User: The target is an anti-anti-sigma factor from Micromonospora, possibly one domain of it: MFSIRSSGAGLAPRTLHLSGELDMAVSGHLRDAVERTLAATSTQWLIVDLQDTTLIDSGAVKEFVDVHRFAARQGRVLILHNANGIVAEVLRVTGVAATLGRPANRPTGTIYGSPTGR

The starting design is an 87-residue minibinder: MPLTEEEKRRLRRRARRLMDQLERILELPPGGDPRFFRIKREVQRTFAEFDEIDDEVYRLMERFDVLYDRFRRNQERERRRRGGGRR

Where do they meet?

Advisor: Binder helices 2 and 3 and the loop between them cover target strand residues W45, I47, I79 and H81, along with loop residues including L11, P13, T43, Q44, G75 and R102. Every structure and binding verdict here comes from computation, not experiment.

User: Binder Q44, in helix 2, hydrogen-bonds to the backbone of target G75. Is the Q44I mutant predicted to hold the target more tightly?

Advisor: Seemingly not; its modelled grip stays similar. The isoleucine rests against target W45 and V77 in a shifted pose, and binder D69 leaves target L11. Nonpolar contact may offset the lost hydrogen bond. The starting design remains the current lead, the basis for each mutant until one outranks it.

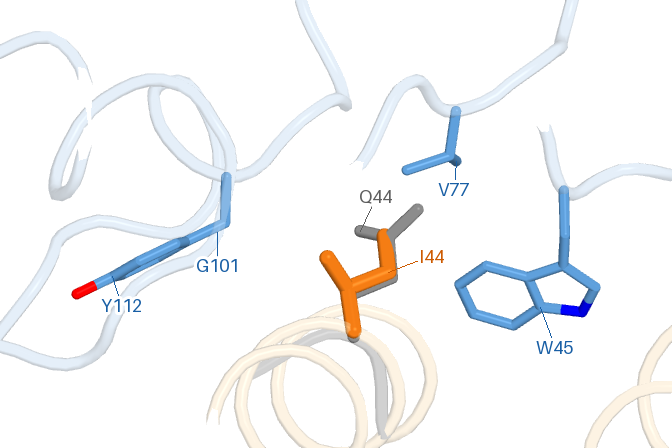
Q44I is shown with the old side chain gray, the new one orange, and target W45, V77, G101 and Y112 blue. Only one of the repeated predictions is pictured each time, with dashes for its possible hydrogen bonds; the discussion ignores those that don't recur across predictions.

User: In helix 3, binder Y58 touches target I47 and binder E62 touches target P13. Will the target be bound less tightly after Y58K+E62R?

Advisor: No, about equally tightly, by prediction. K58 finds no lasting partner, and R62 only grazes target L11 and P13. The pose moves, parting binder I53 from target I79 and binder D69 from target L11. Neither replaced side chain appears essential.

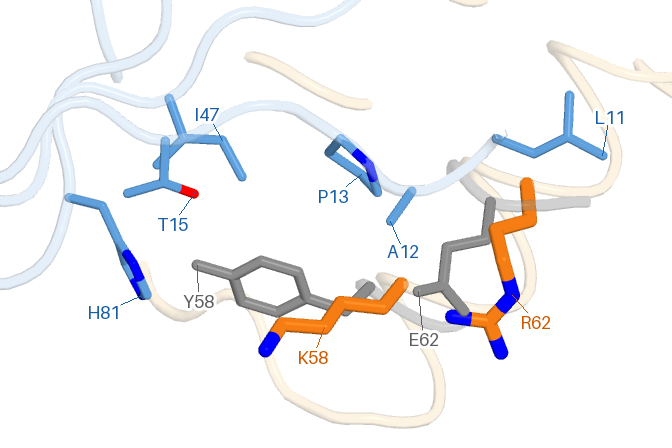
Y58K+E62R is shown with target L11, P13, I47 and H81.

User: Binder loop residue I53 lies against target I47, I79 and H81, and its backbone hydrogen-bonds to H81. Does I53L favour or disfavour complex formation?

Advisor: Neither; predicted formation is essentially unaffected. Leucine still meets target I47 and H81, but loses I79 and the hydrogen bond. Binder E62 and D69 also lose their contacts as the pose shifts. A similar hydrophobic side chain probably covers enough of this patch.

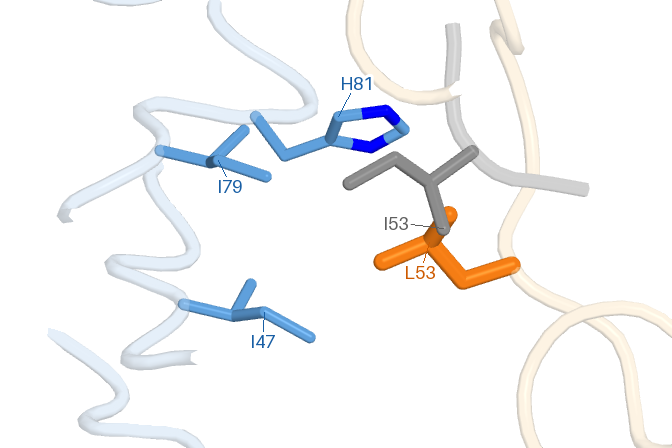
I53L is shown with target I47, I79 and H81.

User: Binder K40, in helix 2, hydrogen-bonds to target Q44. Binder D65, in helix 3, bonds to target T43 and the backbone of target Q44. Is binding preserved, improved or reduced following K40S+D65M?

Advisor: Predicted binding is reduced, and the complex cannot be modelled reliably. Serine is short and methionine cannot stand in for a carboxylate, so either mutation could break a polar anchor.

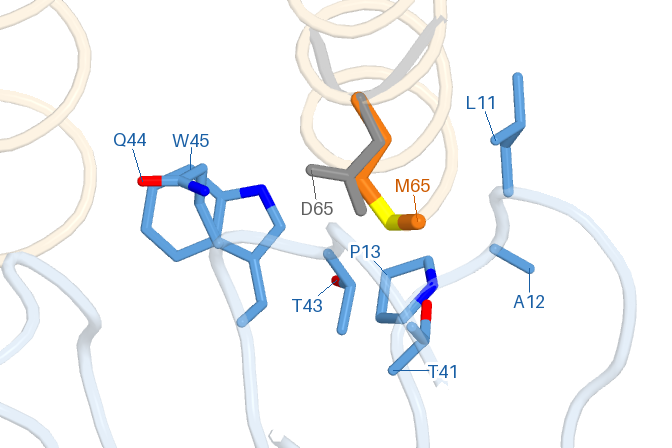
D65M is overlaid on the current lead's pose beside target T43, Q44 and W45.

User: Binder M61, in helix 3, lies against target W45 and hydrogen-bonds to it through its own backbone. Is M61W predicted to be the better binder?

Advisor: No, it is predicted to be far worse, with no dependable placement on the target. A rigid indole may be too bulky where flexible methionine fits.

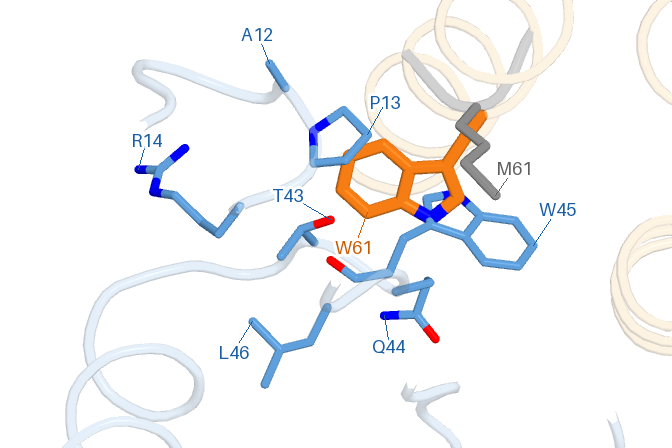
M61W is overlaid on the current lead's pose near target P13, T43 and W45.

User: Further along helix 3, binder D69 touches target L11, while F71 has no consistent partner. Does D69R+F71Y hold on more tightly?

Advisor: Seemingly not; its computed grip is similar. R69 still touches target L11, and Y71 stays unengaged. In the shifted pose, binder Q44 meets target W45, binder F50's backbone bonds to target H81, and binder Y58 bonds to the backbone of target P13, while binder I53 leaves target I79. Extra contacts need not improve a prediction.

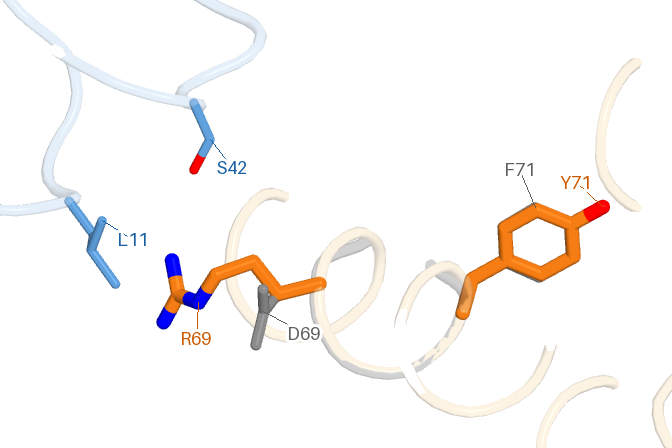
D69R+F71Y is shown with target L11 and S42, the old binder overlaid on the new pose.

User: Will the target be bound less tightly after D65R, which replaces the aspartate bonded to target T43 and Q44?

Advisor: Yes, far less tightly in the prediction, and no trustworthy pose emerges. A compact carboxylate can accept hydrogen bonds from a hydroxyl and a backbone amide. Arginine, a long, positive donor, probably cannot fill that role.

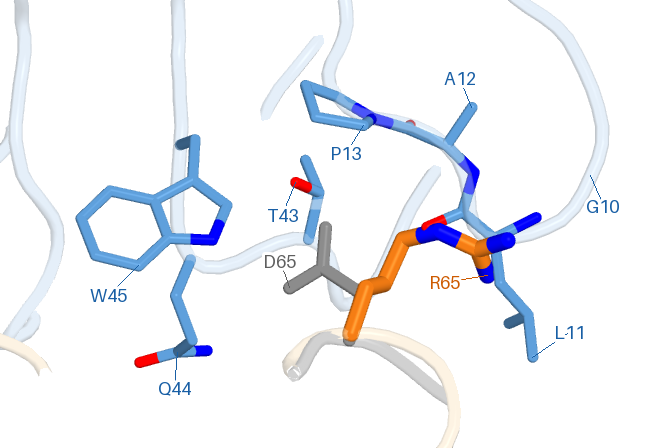
D65R is overlaid on the current lead's pose beside target L11, T43 and Q44.

User: Binder F47, in helix 2, sits against target W45. Is complex formation favoured or disfavoured by F47E?

Advisor: Strongly disfavoured, by prediction, leaving the binding geometry uncertain. The likely cost is putting a charge where a nonpolar side chain covers the target's tryptophan.

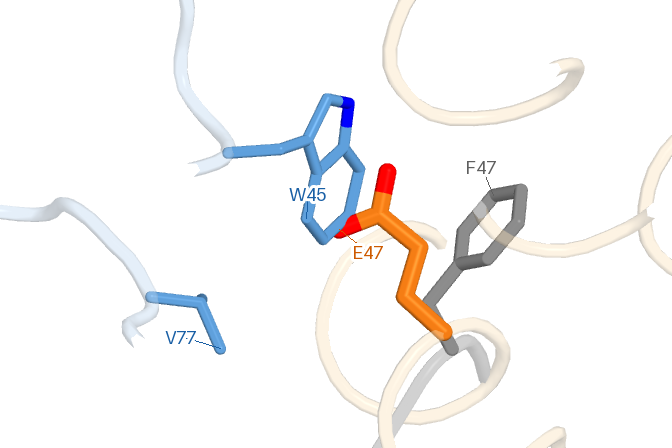
F47E is overlaid on the current lead's pose beside target W45 and V77.

User: Binder M1, at the N-terminus, has no stable target contact, and binder Q44 bonds to target G75. What happens to binding following M1E+Q44T?

Advisor: Predicted binding is preserved. E1 stays free, and T44 trades the hydrogen bond for contact with target V77. As the pose shifts, binder Y58 bonds to the backbone of target P13, while binder I53 and D69 leave target I79 and L11, respectively. Again the glutamine's bond looks replaceable.

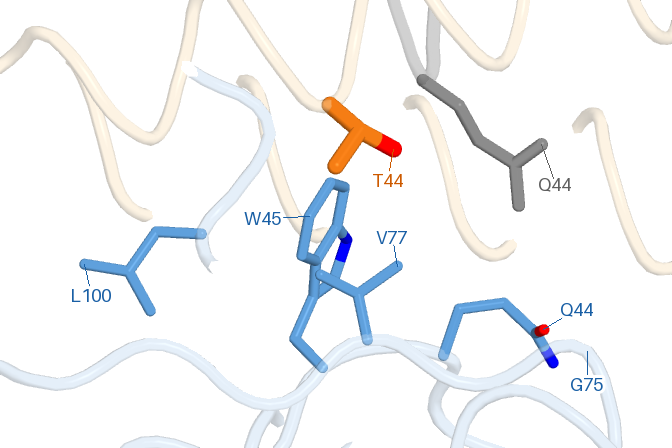
Binder Q44T is shown with target W45, G75 and V77.

User: M1P+I53F changes that free terminus and the loop residue on target I47, I79 and H81. Is it predicted to be the better binder?

Advisor: No, it is predicted to be comparable. P1 makes no lasting contact, and F53 covers the same patch without the backbone bond. The pose adjusts: binder D51's backbone bonds to target H81 and binder D65 bonds to target W45, but binder Y58, E62 and D69 lose their packing. Gains and losses may cancel.

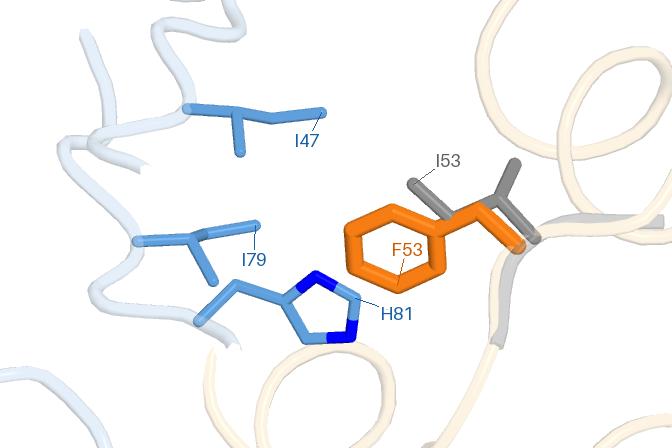
I53F is shown with target I47, I79 and H81, the old binder overlaid on the new pose.

User: Does M61R, replacing the methionine against target W45, give a tighter hold?

Advisor: Seemingly not; its predicted grip loosens greatly, with no reliable pose. Arginine is flexible like methionine, but its charged tip is probably unwelcome on this nonpolar surface.

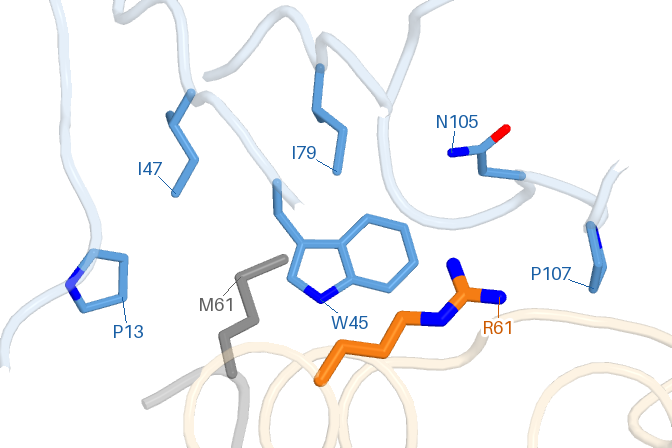
M61R is shown with target P13, W45, I47 and I79.

User: Will the target be bound less tightly after F47D removes the phenyl ring from beside target W45?

Advisor: Yes, predicted binding is much weaker, and the binder's placement is unclear. Both acidic residues fare badly here, which suggests that charge and lost nonpolar cover matter more than their length.

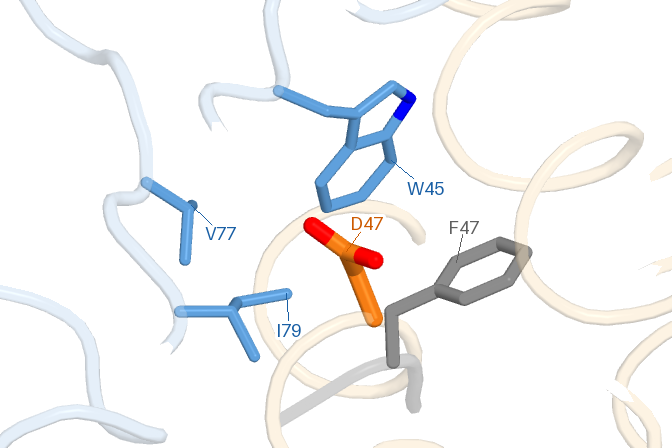
F47D is overlaid on the current lead's pose near target W45, V77 and I79.

User: Binder K40 bonds to target Q44, and binder E62 touches target P13. Does K40M+E62A favour or disfavour the complex?

Advisor: The complex is computed to be disfavoured, with no dependable contacts to read. Losing the lysine's hydrogen bond is a plausible cause, since position 62 tolerates a change in Y58K+E62R, but this pair does not isolate it.

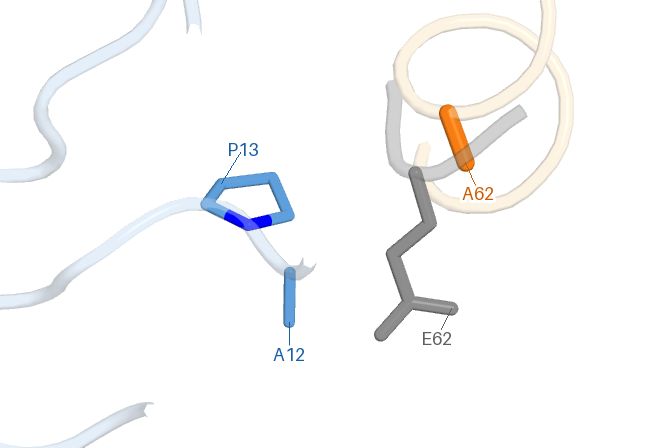
E62A is shown with target A12 and P13.

User: Is binding preserved, improved or reduced when M61T replaces the methionine on target W45?

Advisor: Reduced, in the prediction, though less severely than with tryptophan or arginine. The pose is uncertain. Threonine may be too short to cover the tryptophan, and its branching suits helices poorly.

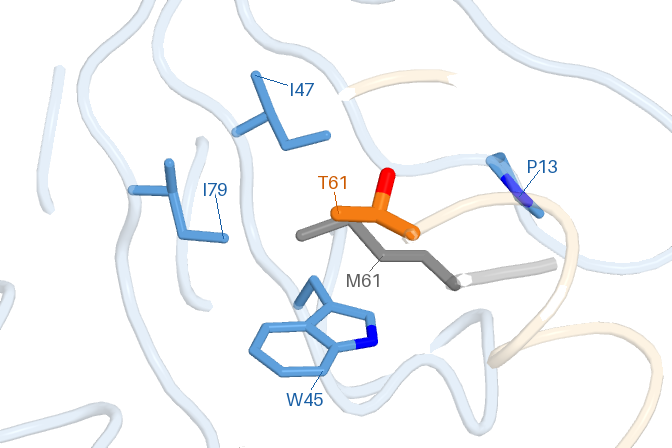
M61T is shown with target P13, W45, I47 and I79.

User: K40H changes only the lysine bonded to target Q44. Is this mutant predicted to bind better?

Advisor: No, it is predicted to be worse and lacks a convincing pose. This implicates position 40 directly. Histidine can hydrogen-bond, but may lack the necessary reach or charge.

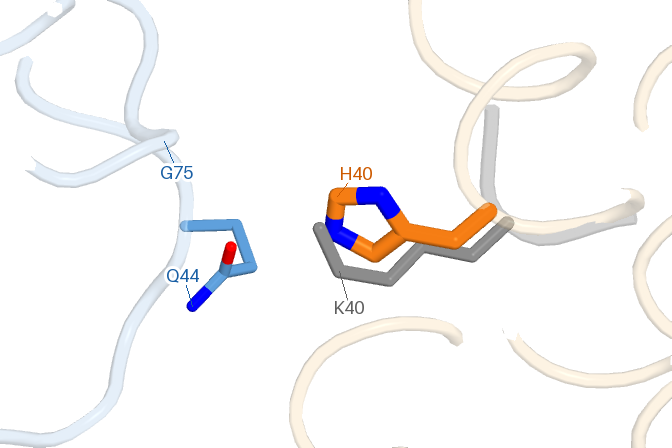
K40H is overlaid on the current lead's pose beside target Q44 and G75.

User: Binder F64, in helix 3, leans on target Q44 and W45. Does F64N hold the target more tightly?

Advisor: Seemingly not; its modelled grip loosens, and its position is unresolved. Small, polar asparagine probably gives target W45 too little hydrophobic cover.

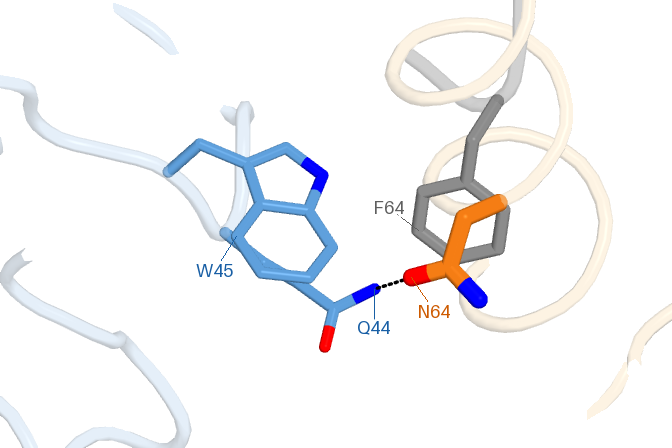
F64N is shown with target Q44 and W45.

User: Will the target be bound less tightly after M1P alone, where the methionine has no regular partner?

Advisor: No, it is predicted to be bound far more tightly, and this mutant becomes the current lead. The pose shifts, P1's backbone hydrogen-bonds to target R102, and binder K40 gains a bond to the backbone of target G75, while binder E62 leaves target P13. The new seating may be responsible, but the contacts do not fully explain so large a gain. M1P+I53F shows no such benefit, so it seems to depend on context.

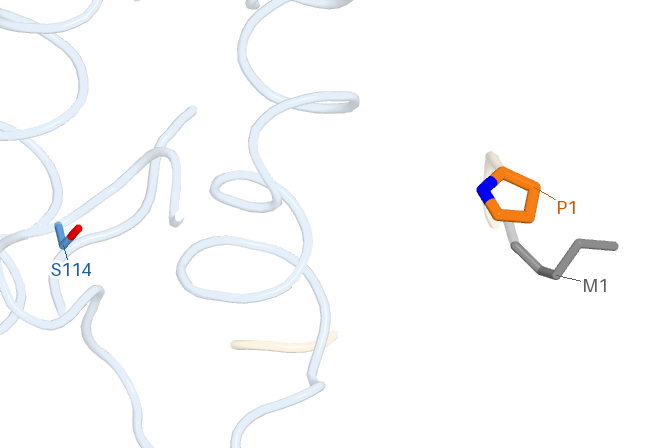
M1P is shown with target S114.

User: With M1P carried forward, does F64L favour or disfavour the complex? It replaces the ring on target Q44 and W45.

Advisor: Formation is predicted to be favoured, making M1P+F64L the current lead. L64 keeps target W45 but lets go of target Q44. Binder Q44 now also touches target W45, and binder E62 and D65 reach target A12. Unlike asparagine, leucine stays hydrophobic, and its smaller size may let its neighbours settle closer.

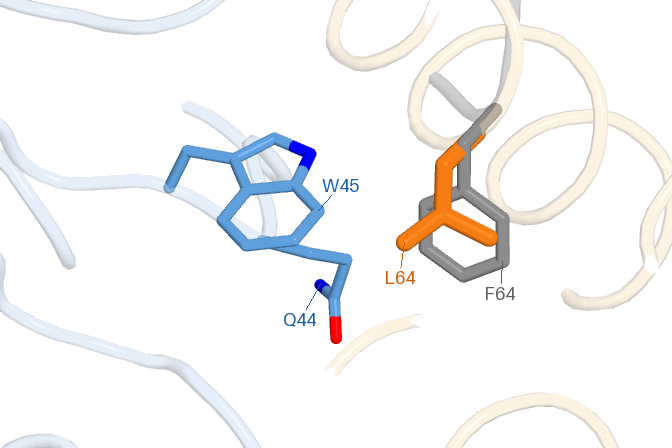
F64L is shown with target Q44 and W45.

User: In helix 2 of that lead, P34 has no persistent target contact and F47 touches target W45. Is binding preserved, improved or reduced following P34A+F47I?

Advisor: Predicted binding is improved, and both mutations are kept. A34 stays unengaged and binder I47 still touches target W45, so the contacts offer no clear explanation. Alanine might steady the helix, or isoleucine might fit better; neither is tested alone.

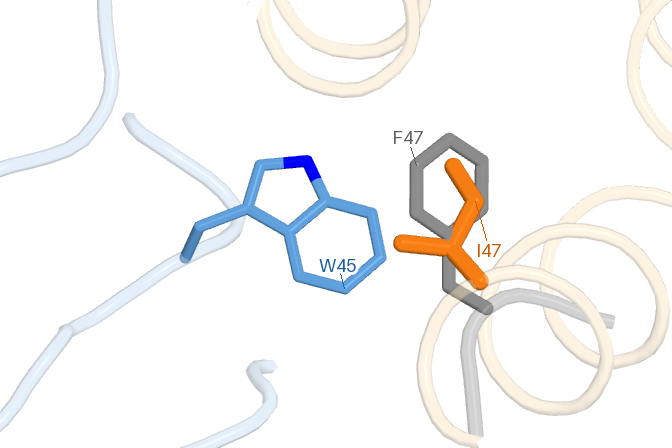
Binder F47I is shown with target W45.

User: Which design ranks best overall?

Advisor: M1P+P34A+F47I+F64L is predicted to bind far better than the start, with a confidently modelled interface. Its sequence is: PPLTEEEKRRLRRRARRLMDQLERILELPPGGDARFFRIKREVQRTIAEFDEIDDEVYRLMERLDVLYDRFRRNQERERRRRGGGRR

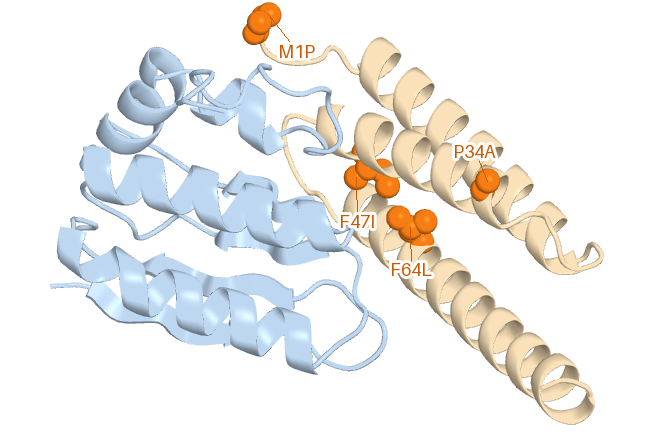
The whole complex is shown with the target pale blue, the binder pale orange, and the side chains changed by M1P+P34A+F47I+F64L as orange spheres.

User: What does this target want from a binder?

Advisor: The predictions favour hydrophobic cover around target W45 from binder positions 47, 61 and 64. Isoleucine or phenylalanine serves at 47, methionine beats every replacement tried at 61, and leucine outranks phenylalanine at 64.

They also favour polar anchors beside that patch: binder K40 bonding to target Q44 and the G75 backbone, and binder D65 bonding to target T43 and the Q44 backbone. In the best design, binder Y68 and R72 extend this edge to target Q44 and S42, though neither is varied. Proline at binder position 1 can help greatly, yet its bond to target R102 is absent from the final interface, so it is a doubtful anchor.

Binder positions 44, 53, 58, 62 and 69 tolerate some change, although only hydrophobic residues are tried at 53. The predictions argue against acids at 47, against bulky, charged or short replacements at 61, against a small polar residue at 64, and against giving up K40 or D65.